# Designing a minibinder against a carrier domain

The surface that the binder covered on its target, a carrier domain-containing protein, was built from helices and the loops beside them. A hydrophobic patch of leucine, valine, methionine and phenylalanine was bordered by a run of acidic residues, a serine and an arginine.

Target sequence: MNTAPRYIALRRILSESARLDVPVDQIEDATDLYDHGLSSLATVQIMLAVEDAFDIEIPDAMLTRRLFQSIDSLAAAVLSLAVNKAEV

Starting binder, 71 residues: NIPGETQEERLERFRREAEEHVAELEKLAEGVTSLEAAFAFREYWLGVAANNFPALPAVEIVYPRLKEALQ

The predicted pose of the binder on its target:
């Protein structure tokens, strides 16, 4: 389990918004979230929470089903978009 | 991204596009006559919509309605 700040924040967002079938602390960083009850309906709320938490805007081209597939995929997008922020 | 678009305007655009996708999918679902075909319909349209963010929620809106109608 990665303990970088972006991973901690993403787990908090998922616990609040994703309605997963297990507690988020039982989910590994690479685990497929759709296999654990993530609905495409929840992904809009997760997108908003991520943009707010990291002060980023996720481009439309990155808003794909694959973006939300795992904690790792979300973390990679956050890192890529927040490159000028030292604390991610 | 649309230049100058606020977050609220972007969400409204997503909602409008999703509504259009729901209407289209409901028409296509009229030809689906079994629960097995309904599941295949969901899997197919999630694949088609993989890079079209507003279309993904539309599939998840239509599928439960289709499933309920067939039970």
């Amino acid at each position: 389990m990665n303990t970088a700040p972006r991973y901690i924040a993403l787990r908090r967002i998922l616990s609040e918004s994703a309605r997963l079938d297990v507690p988020v602390d039982q989910i590994e960083d690479a685990t497929d979230l759709y296999d654990h009850g993530l609905s495409s309906l929840a992904t809009v709320q997760i997108m908003l929470a991520v943009e707010d938490a990291f002060d980023i805007e996720i481009p439309d081209a990155m808003l794909t089903r694959r973006l939300f597939q795992s904690i790792d995929s979300l973390a990679a997008a956050v890192l890529s978009l927040a490159v000028n922020k030292a604390e991610v | 991204n649309i230049p100058g678009e606020t977050q609220e305007e972007r969400l409204e655009r997503f909602r409008r596009e999703a509504e259009e996708h729901v209407a289209e999918l409901e028409k296509l679902a009229e030809g689906v006559t079994s629960l097995e075909a309904a599941f295949a319909f969901r899997e197919y349209w999630l694949g088609v919509a993989a890079n079209n963010f507003p279309a993904l929620p539309a599939v998840e809106i239509v599928y439960p309605r289709l499933k309920e109608a067939l039970q």

All structures and outcomes here were computed, so they reflect predicted interface quality and were never tested by experiment.

The binder's N-terminus and helix 1 lay along the acidic stretch and the adjoining hydrophobic residues, while helix 3 covered the region around target S40, V44 and F68. Each round mutated the best design so far, called the reference, and was compared with it. Mutations always refer to the binder.

## Round 1: E60D

E60D shortened a helix 3 glutamate that rested against target S40 and L41. The binder bearing it was predicted to stick less well than the reference, and it was dropped.

The aspartate hydrogen-bonded to the side chain and backbone of target S40 but no longer reached L41. In this setting, the new bonds may not have repaid the lost packing.

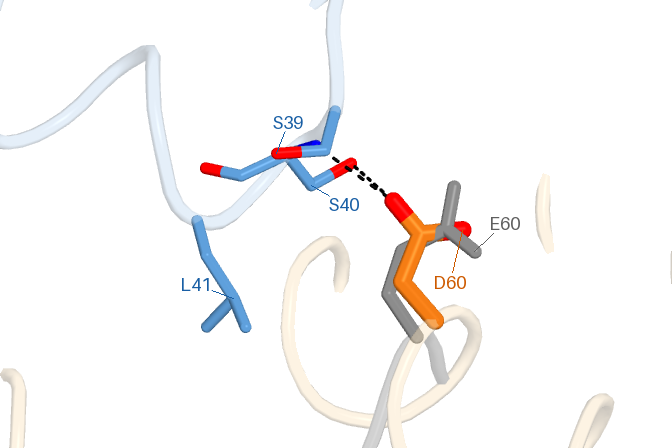
E60D beside target S39, S40 and L41, with the old side chain gray, the new one orange and target residues blue. In every panel, a dashed line is a polar contact in that particular model; a bond that most other predictions lack is treated as absent in the text.

## Round 2: A23R

A23R replaced a helix 1 alanine that had no lasting contact with the target. Engagement was predicted to be about the same, and the reference stayed.

The arginine found no partner either, probably because this position lay away from the interface.

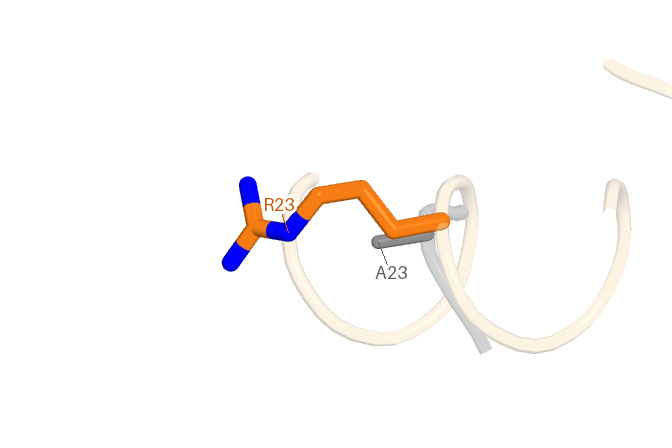
A23R, with no target residue near enough to draw.

## Round 3: P57I

P57I changed a helix 3 proline that touched target L41. It seemed to enhance predicted affinity, and the variant became the reference.

The isoleucine lay against target S40 and V44, while binder E60 and I61 lost contact with target L41, and binder F53 with target M47. A larger aliphatic side chain plausibly fitted the surface at V44 well enough to outweigh those losses.

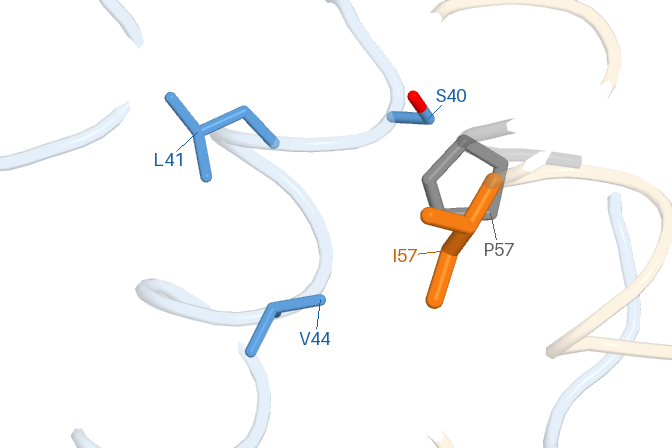
P57I with target S40, L41 and V44.

## Round 4: F14Y

F14Y added a hydroxyl to a helix 1 ring nestled against target M47, D60 and L63. Modelled binding was severely impaired, and the mutation was discarded.

The tyrosine kept those neighbours and hydrogen-bonded to target D60, but binder R10 lost its salt bridge to that residue. The hydroxyl may have competed for the carboxylate, so a new hydrogen bond has to be weighed against what it displaces.

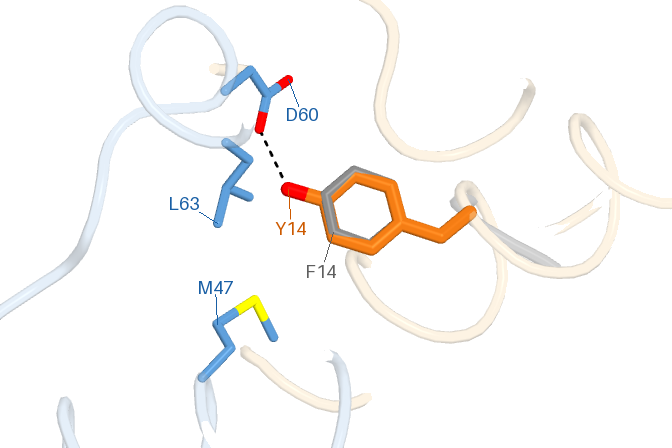
F14Y with target M47, D60 and L63.

## Round 5: L56S

L56S replaced a helix 3 leucine that leaned on target R65. Predicted affinity declined, so the leucine stayed.

The serine made no persistent contact. Arginine has a hydrocarbon stem that a leucine can cover, and serine was probably too short and polar to do so.

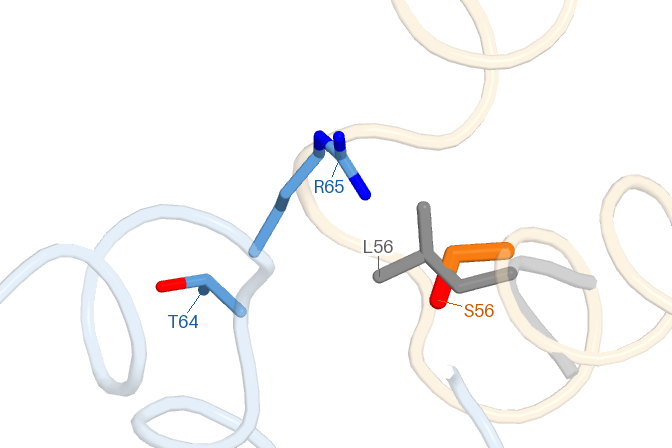
L56S with target T64 and R65.

## Round 6: N1R

N1R altered the binder's first residue, which touched target P59 and hydrogen-bonded to target E57 and the backbone of D60. This binder was predicted to stick far less well than the reference and was set aside.

The arginine held no stable contact, and binder R10 lost its salt bridge to target E57. Despite the acidic surroundings, a compact polar fit apparently mattered more here than added positive charge.

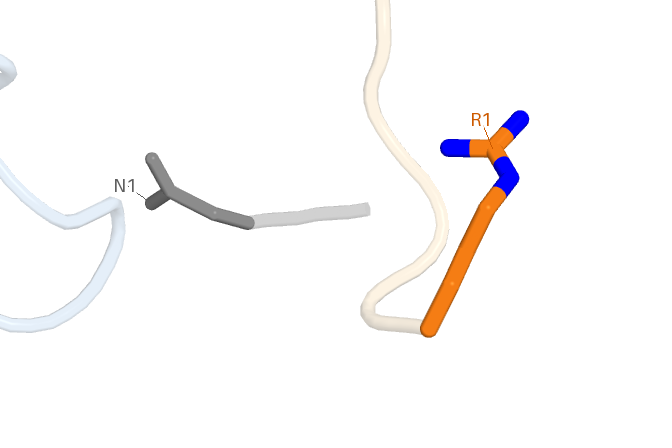
N1R, with the old binder laid onto the new pose and no target residue near enough to draw.

## Round 7: R10L and F14I

R10L removed an arginine that formed salt bridges with target E51, E57 and D60 and a hydrogen bond to the I58 backbone. F14I replaced the ring against target M47, D60 and L63. Together they were predicted to impair engagement greatly, and neither was kept.

The variant could not be placed reliably on the target. Losing the charge network, the aromatic packing or both could have been responsible.

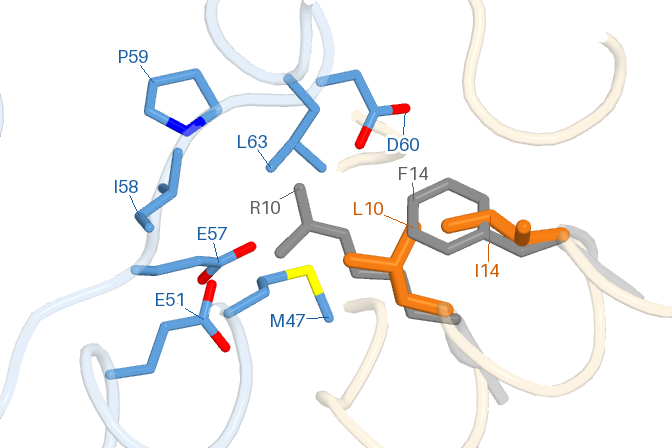
R10L and F14I laid onto the earlier design's pose, near target M47, E51, E57, D60 and L63.

## Round 8: N51G and F53Q

N51G changed a loop residue touching target T64, and F53Q changed the helix 3 ring seated among target T43, V44, L63 and F68. The pair seemed to diminish predicted affinity sharply, and the reference stood.

No dependable bound arrangement emerged. A polar amide would be expected to suit the hydrophobic patch poorly, but glycine might also have loosened the loop.

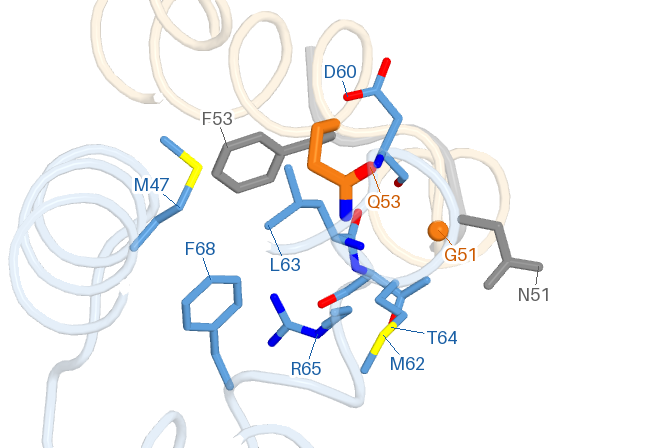
F53Q and N51G laid onto the earlier design's pose, near target M47, L63, T64 and F68.

## Round 9: Q7R

Q7R replaced a helix 1 glutamine that touched target L48 and hydrogen-bonded to target E51. Computed binding improved, and Q7R joined P57I in the reference.

The arginine stayed against target L48, hydrogen-bonded to its backbone and formed a salt bridge with target D52. Its length and charge likely let it use more of the acidic border.

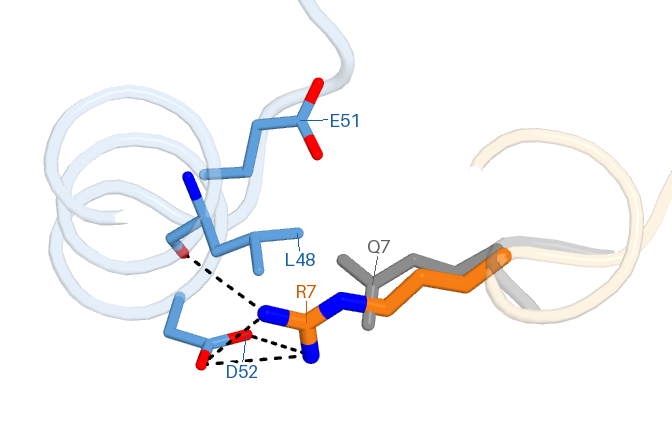
Q7R with target L48, E51 and D52.

## Round 10: G31P and E60D

G31P changed a loop glycine with no regular target contact, while E60D again shortened the glutamate, which now touched only target S40. Predicted affinity improved, and both were carried forward.

Binder P31 stayed off the target, and binder D60 hydrogen-bonded to the side chain and backbone of target S40, which binder I57 stopped touching. Helix 2 also engaged. Binder R42 left the like-charged target R65 and bonded to the backbone of target L38, while binder E43 formed a salt bridge with R65 and binder L46 settled against it.

E60D alone had fared worse in round 1. The proline may have stiffened the loop, or shortening the glutamate may have cost less once its contact with target L41 was already gone. Neither mutation could be credited alone.

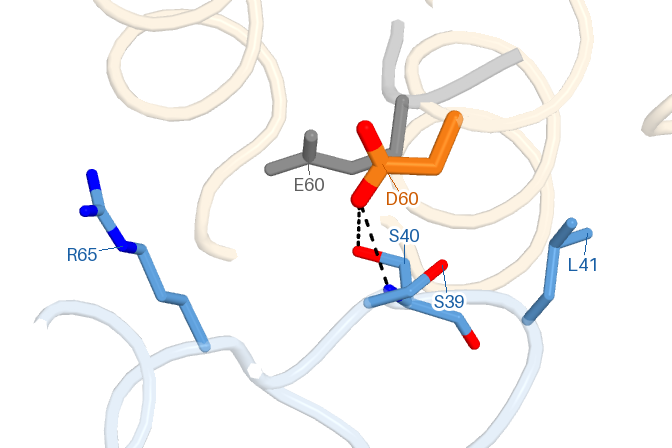
E60D with target S39, S40, L41 and R65.

## Round 11: L11W

L11W enlarged a helix 1 leucine resting on target L48. The binder bearing it was predicted to hold the target less well than the reference and was dropped.

The tryptophan touched target V44 instead. Binder R7 lost its packing against target L48, binder F14 lost target M47, and binder R42 moved from target L38 back toward R65. The bulky ring probably disturbed the fit of its neighbours.

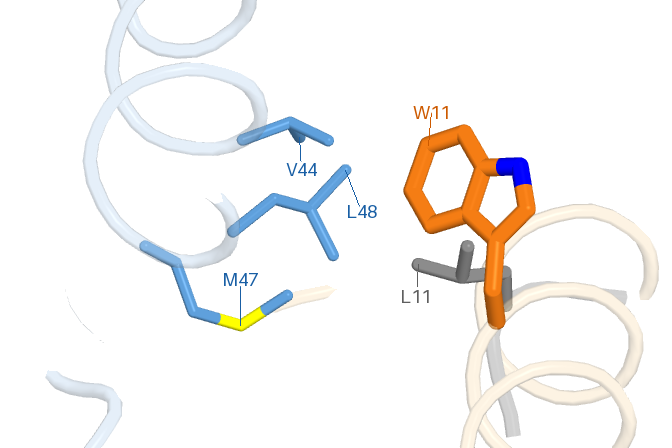
L11W with target V44, M47 and L48.

## Round 12: E43M and F53K

E43M removed the helix 2 salt bridge to target R65. F53K replaced the ring that by now contacted target T43, V44, M47, L63 and F68. With both, predicted engagement was much weaker, and the reference stayed.

No trustworthy placement was found. Burying a lysine's charge among hydrophobic residues was a plausible cause, though its effect could not be separated from the lost salt bridge.

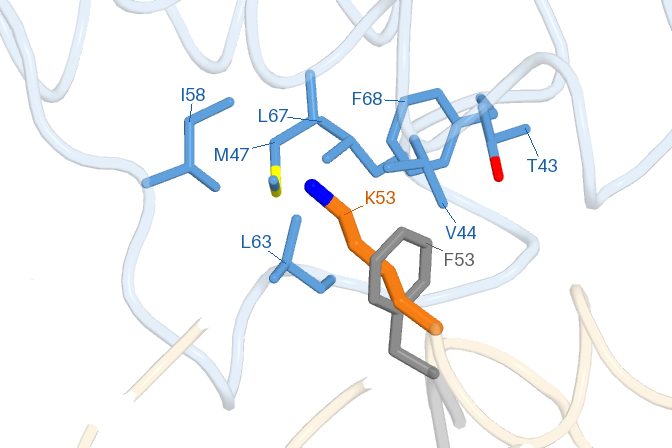
F53K laid onto the earlier design's pose, near target T43, V44, M47, L63 and F68.

## Round 13: A50P and D60E

A50P altered a loop residue whose backbone hydrogen-bonded to that of target R65. D60E lengthened the binder aspartate bonded to target S40. The pair seemed to reduce predicted affinity greatly and was discarded.

The proline only grazed target T64 and R65. Binder E60 still touched target S40 but traded its hydrogen bonds for a salt bridge to R65, and helix 2 lost its contacts from round 10. Proline lacks a backbone NH and restricts loop shape, which may have hurt, but either mutation could have contributed.

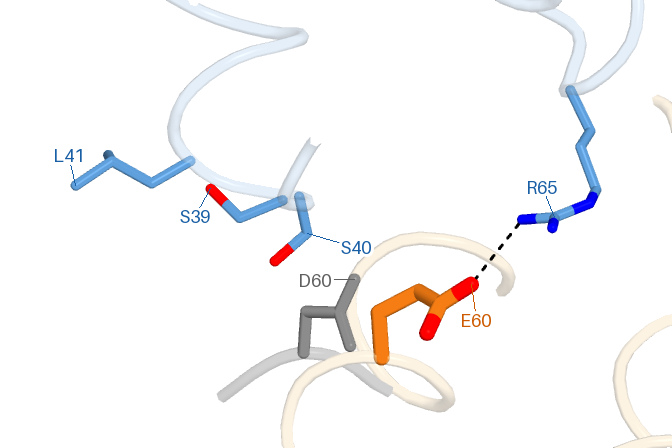
D60E with target S39, S40, L41 and R65.

## Round 14: F53A

F53A removed the ring lying against target T43, V44, M47, L63 and F68. Modelled binding was heavily impaired, so the phenylalanine was retained.

The alanine merely brushed target L63, and binder R42, E43 and L56 lost polar contacts with target L38, R65 and S40, respectively. This mutation isolated position 53 and suggested that filling the hydrophobic patch also steadied the surrounding interface.

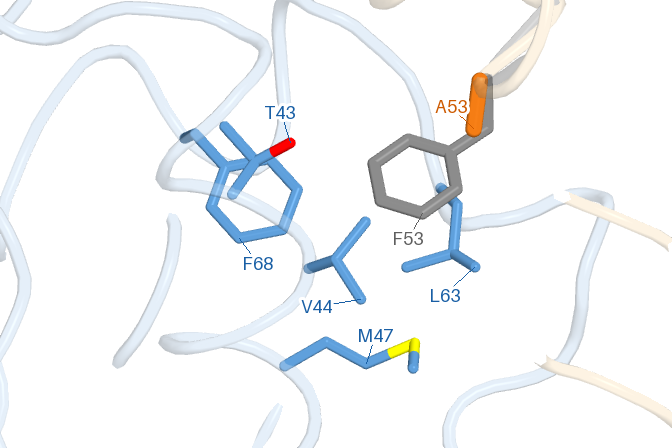
F53A with target T43, V44, M47, L63 and F68.

## Round 15: I57L

I57L swapped the isoleucine against target V44 for its isomer. Predicted affinity held about steady, and the reference was unchanged.

The leucine touched target S40, L41 and V44. Binder R7 gained a salt bridge to target E51 but lost its bond to the L48 backbone, and binder E43 lost its bridge to target R65. These changes may have roughly cancelled.

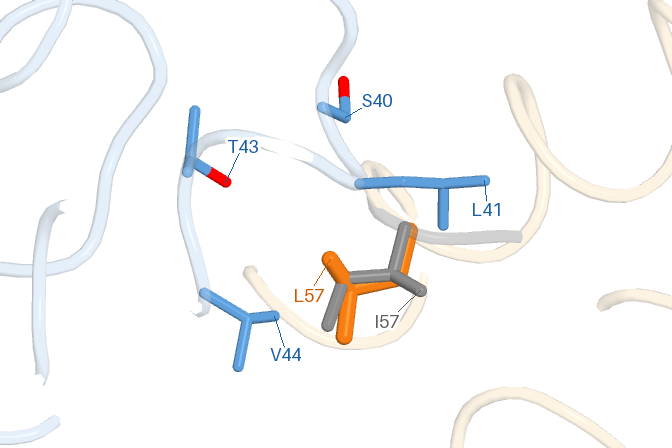
I57L with target S40, L41, T43 and V44.

## Round 16: N1D and F53M

N1D put a negative side chain where asparagine contacted target E57, P59 and D60, and F53M replaced the ring in the hydrophobic patch. This binder was predicted to stick less well than the reference and was not kept.

The aspartate retained the backbone bonds but lost target E57 and sat near the like-charged target D60. The methionine kept the ring's partners except target M47, and helix 2 lost its bonds to target L38 and R65. Repulsion, thinner packing or both could explain the decline.

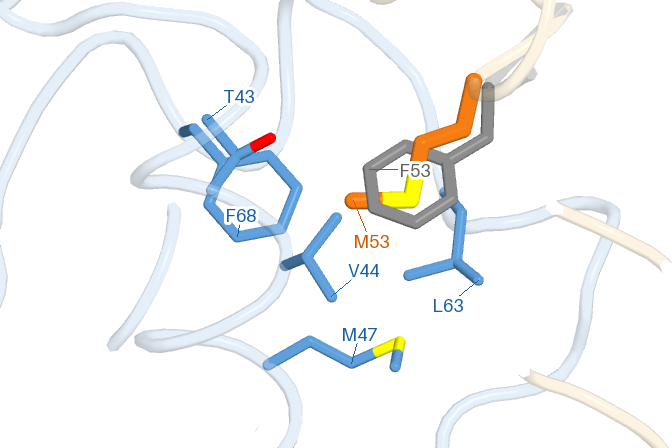
F53M with target T43, V44, M47, L63 and F68.

## Round 17: R10H and L56I

R10H replaced the arginine bonded to target E51, E57, I58 and D60. L56I changed a leucine that now touched target T64 and R65 and bonded through its backbone to S40. Engagement was predicted to be far poorer, and both were dropped.

The complex could not be modelled with confidence. Histidine, shorter and mostly neutral, probably could not span the acidic cluster, although isoleucine's branching might also have mattered.

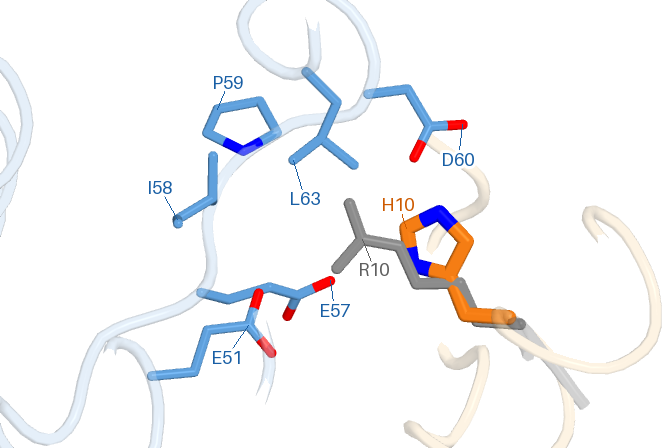
R10H laid onto the earlier design's pose, near target E51, E57, I58 and D60.

## Round 18: N1M and I57V

N1M replaced the asparagine contacting target E57, P59 and D60, and I57V trimmed the isoleucine against target V44. The pair seemed to diminish predicted affinity, and the reference stood.

The methionine still touched target P59 and bonded through its own backbone to target D60, but the other hydrogen bonds were gone. The valine only skimmed target S40, L41 and V44. Either loss might have accounted for the result.

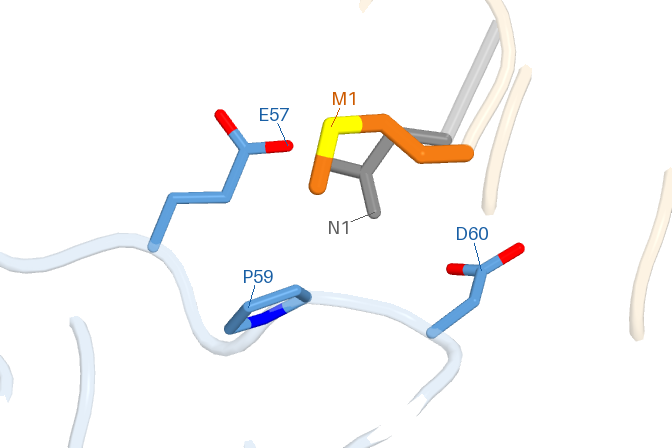
N1M with target E57, P59 and D60.

## What this target wants from a binder

The best design was the reference from round 10, carrying Q7R, G31P, P57I and E60D. It was predicted to bind far better than the starting design, and its interface was modelled with confidence.

Final binder: NIPGETREERLERFRREAEEHVAELEKLAEPVTSLEAAFAFREYWLGVAANNFPALIAVDIVYPRLKEALQ

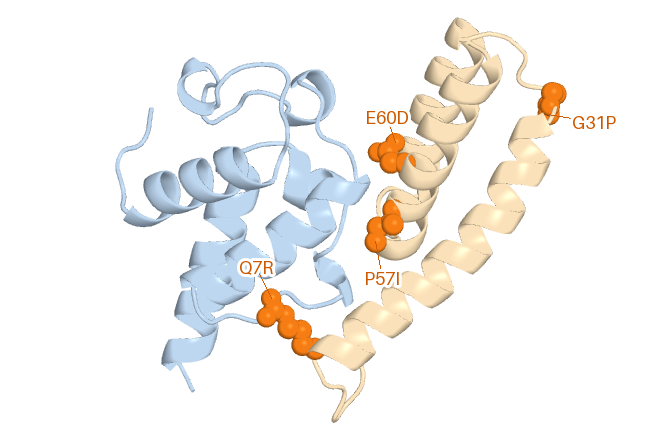
The final complex, with the target pale blue, the binder pale orange and the side chains that differ from the start as orange spheres.

On the hydrophobic patch, the predictions favored phenylalanine at binder positions 53 and 14, leucine at 11, and isoleucine or leucine at 57. Along the acidic border, they favored arginines at binder positions 7 and 10 and a compact, neutral asparagine at 1, although position 10 was only changed alongside other mutations. Binder R13 also paired with target D60 but was never varied.

Around target R65, the favored design offered leucine at 56, a backbone hydrogen bond from A50, and support from helix 2. Aspartate at binder position 60 bonded to target S40, but was favored only in a later design together with G31P.

The predictions argued against shrinking binder F53 or L56, adding a hydroxyl at 14, enlarging 11 to tryptophan, or placing arginine at 1. Paired mutations also cautioned against a polar or charged residue at 53, losing the arginine at 10, and proline at 50.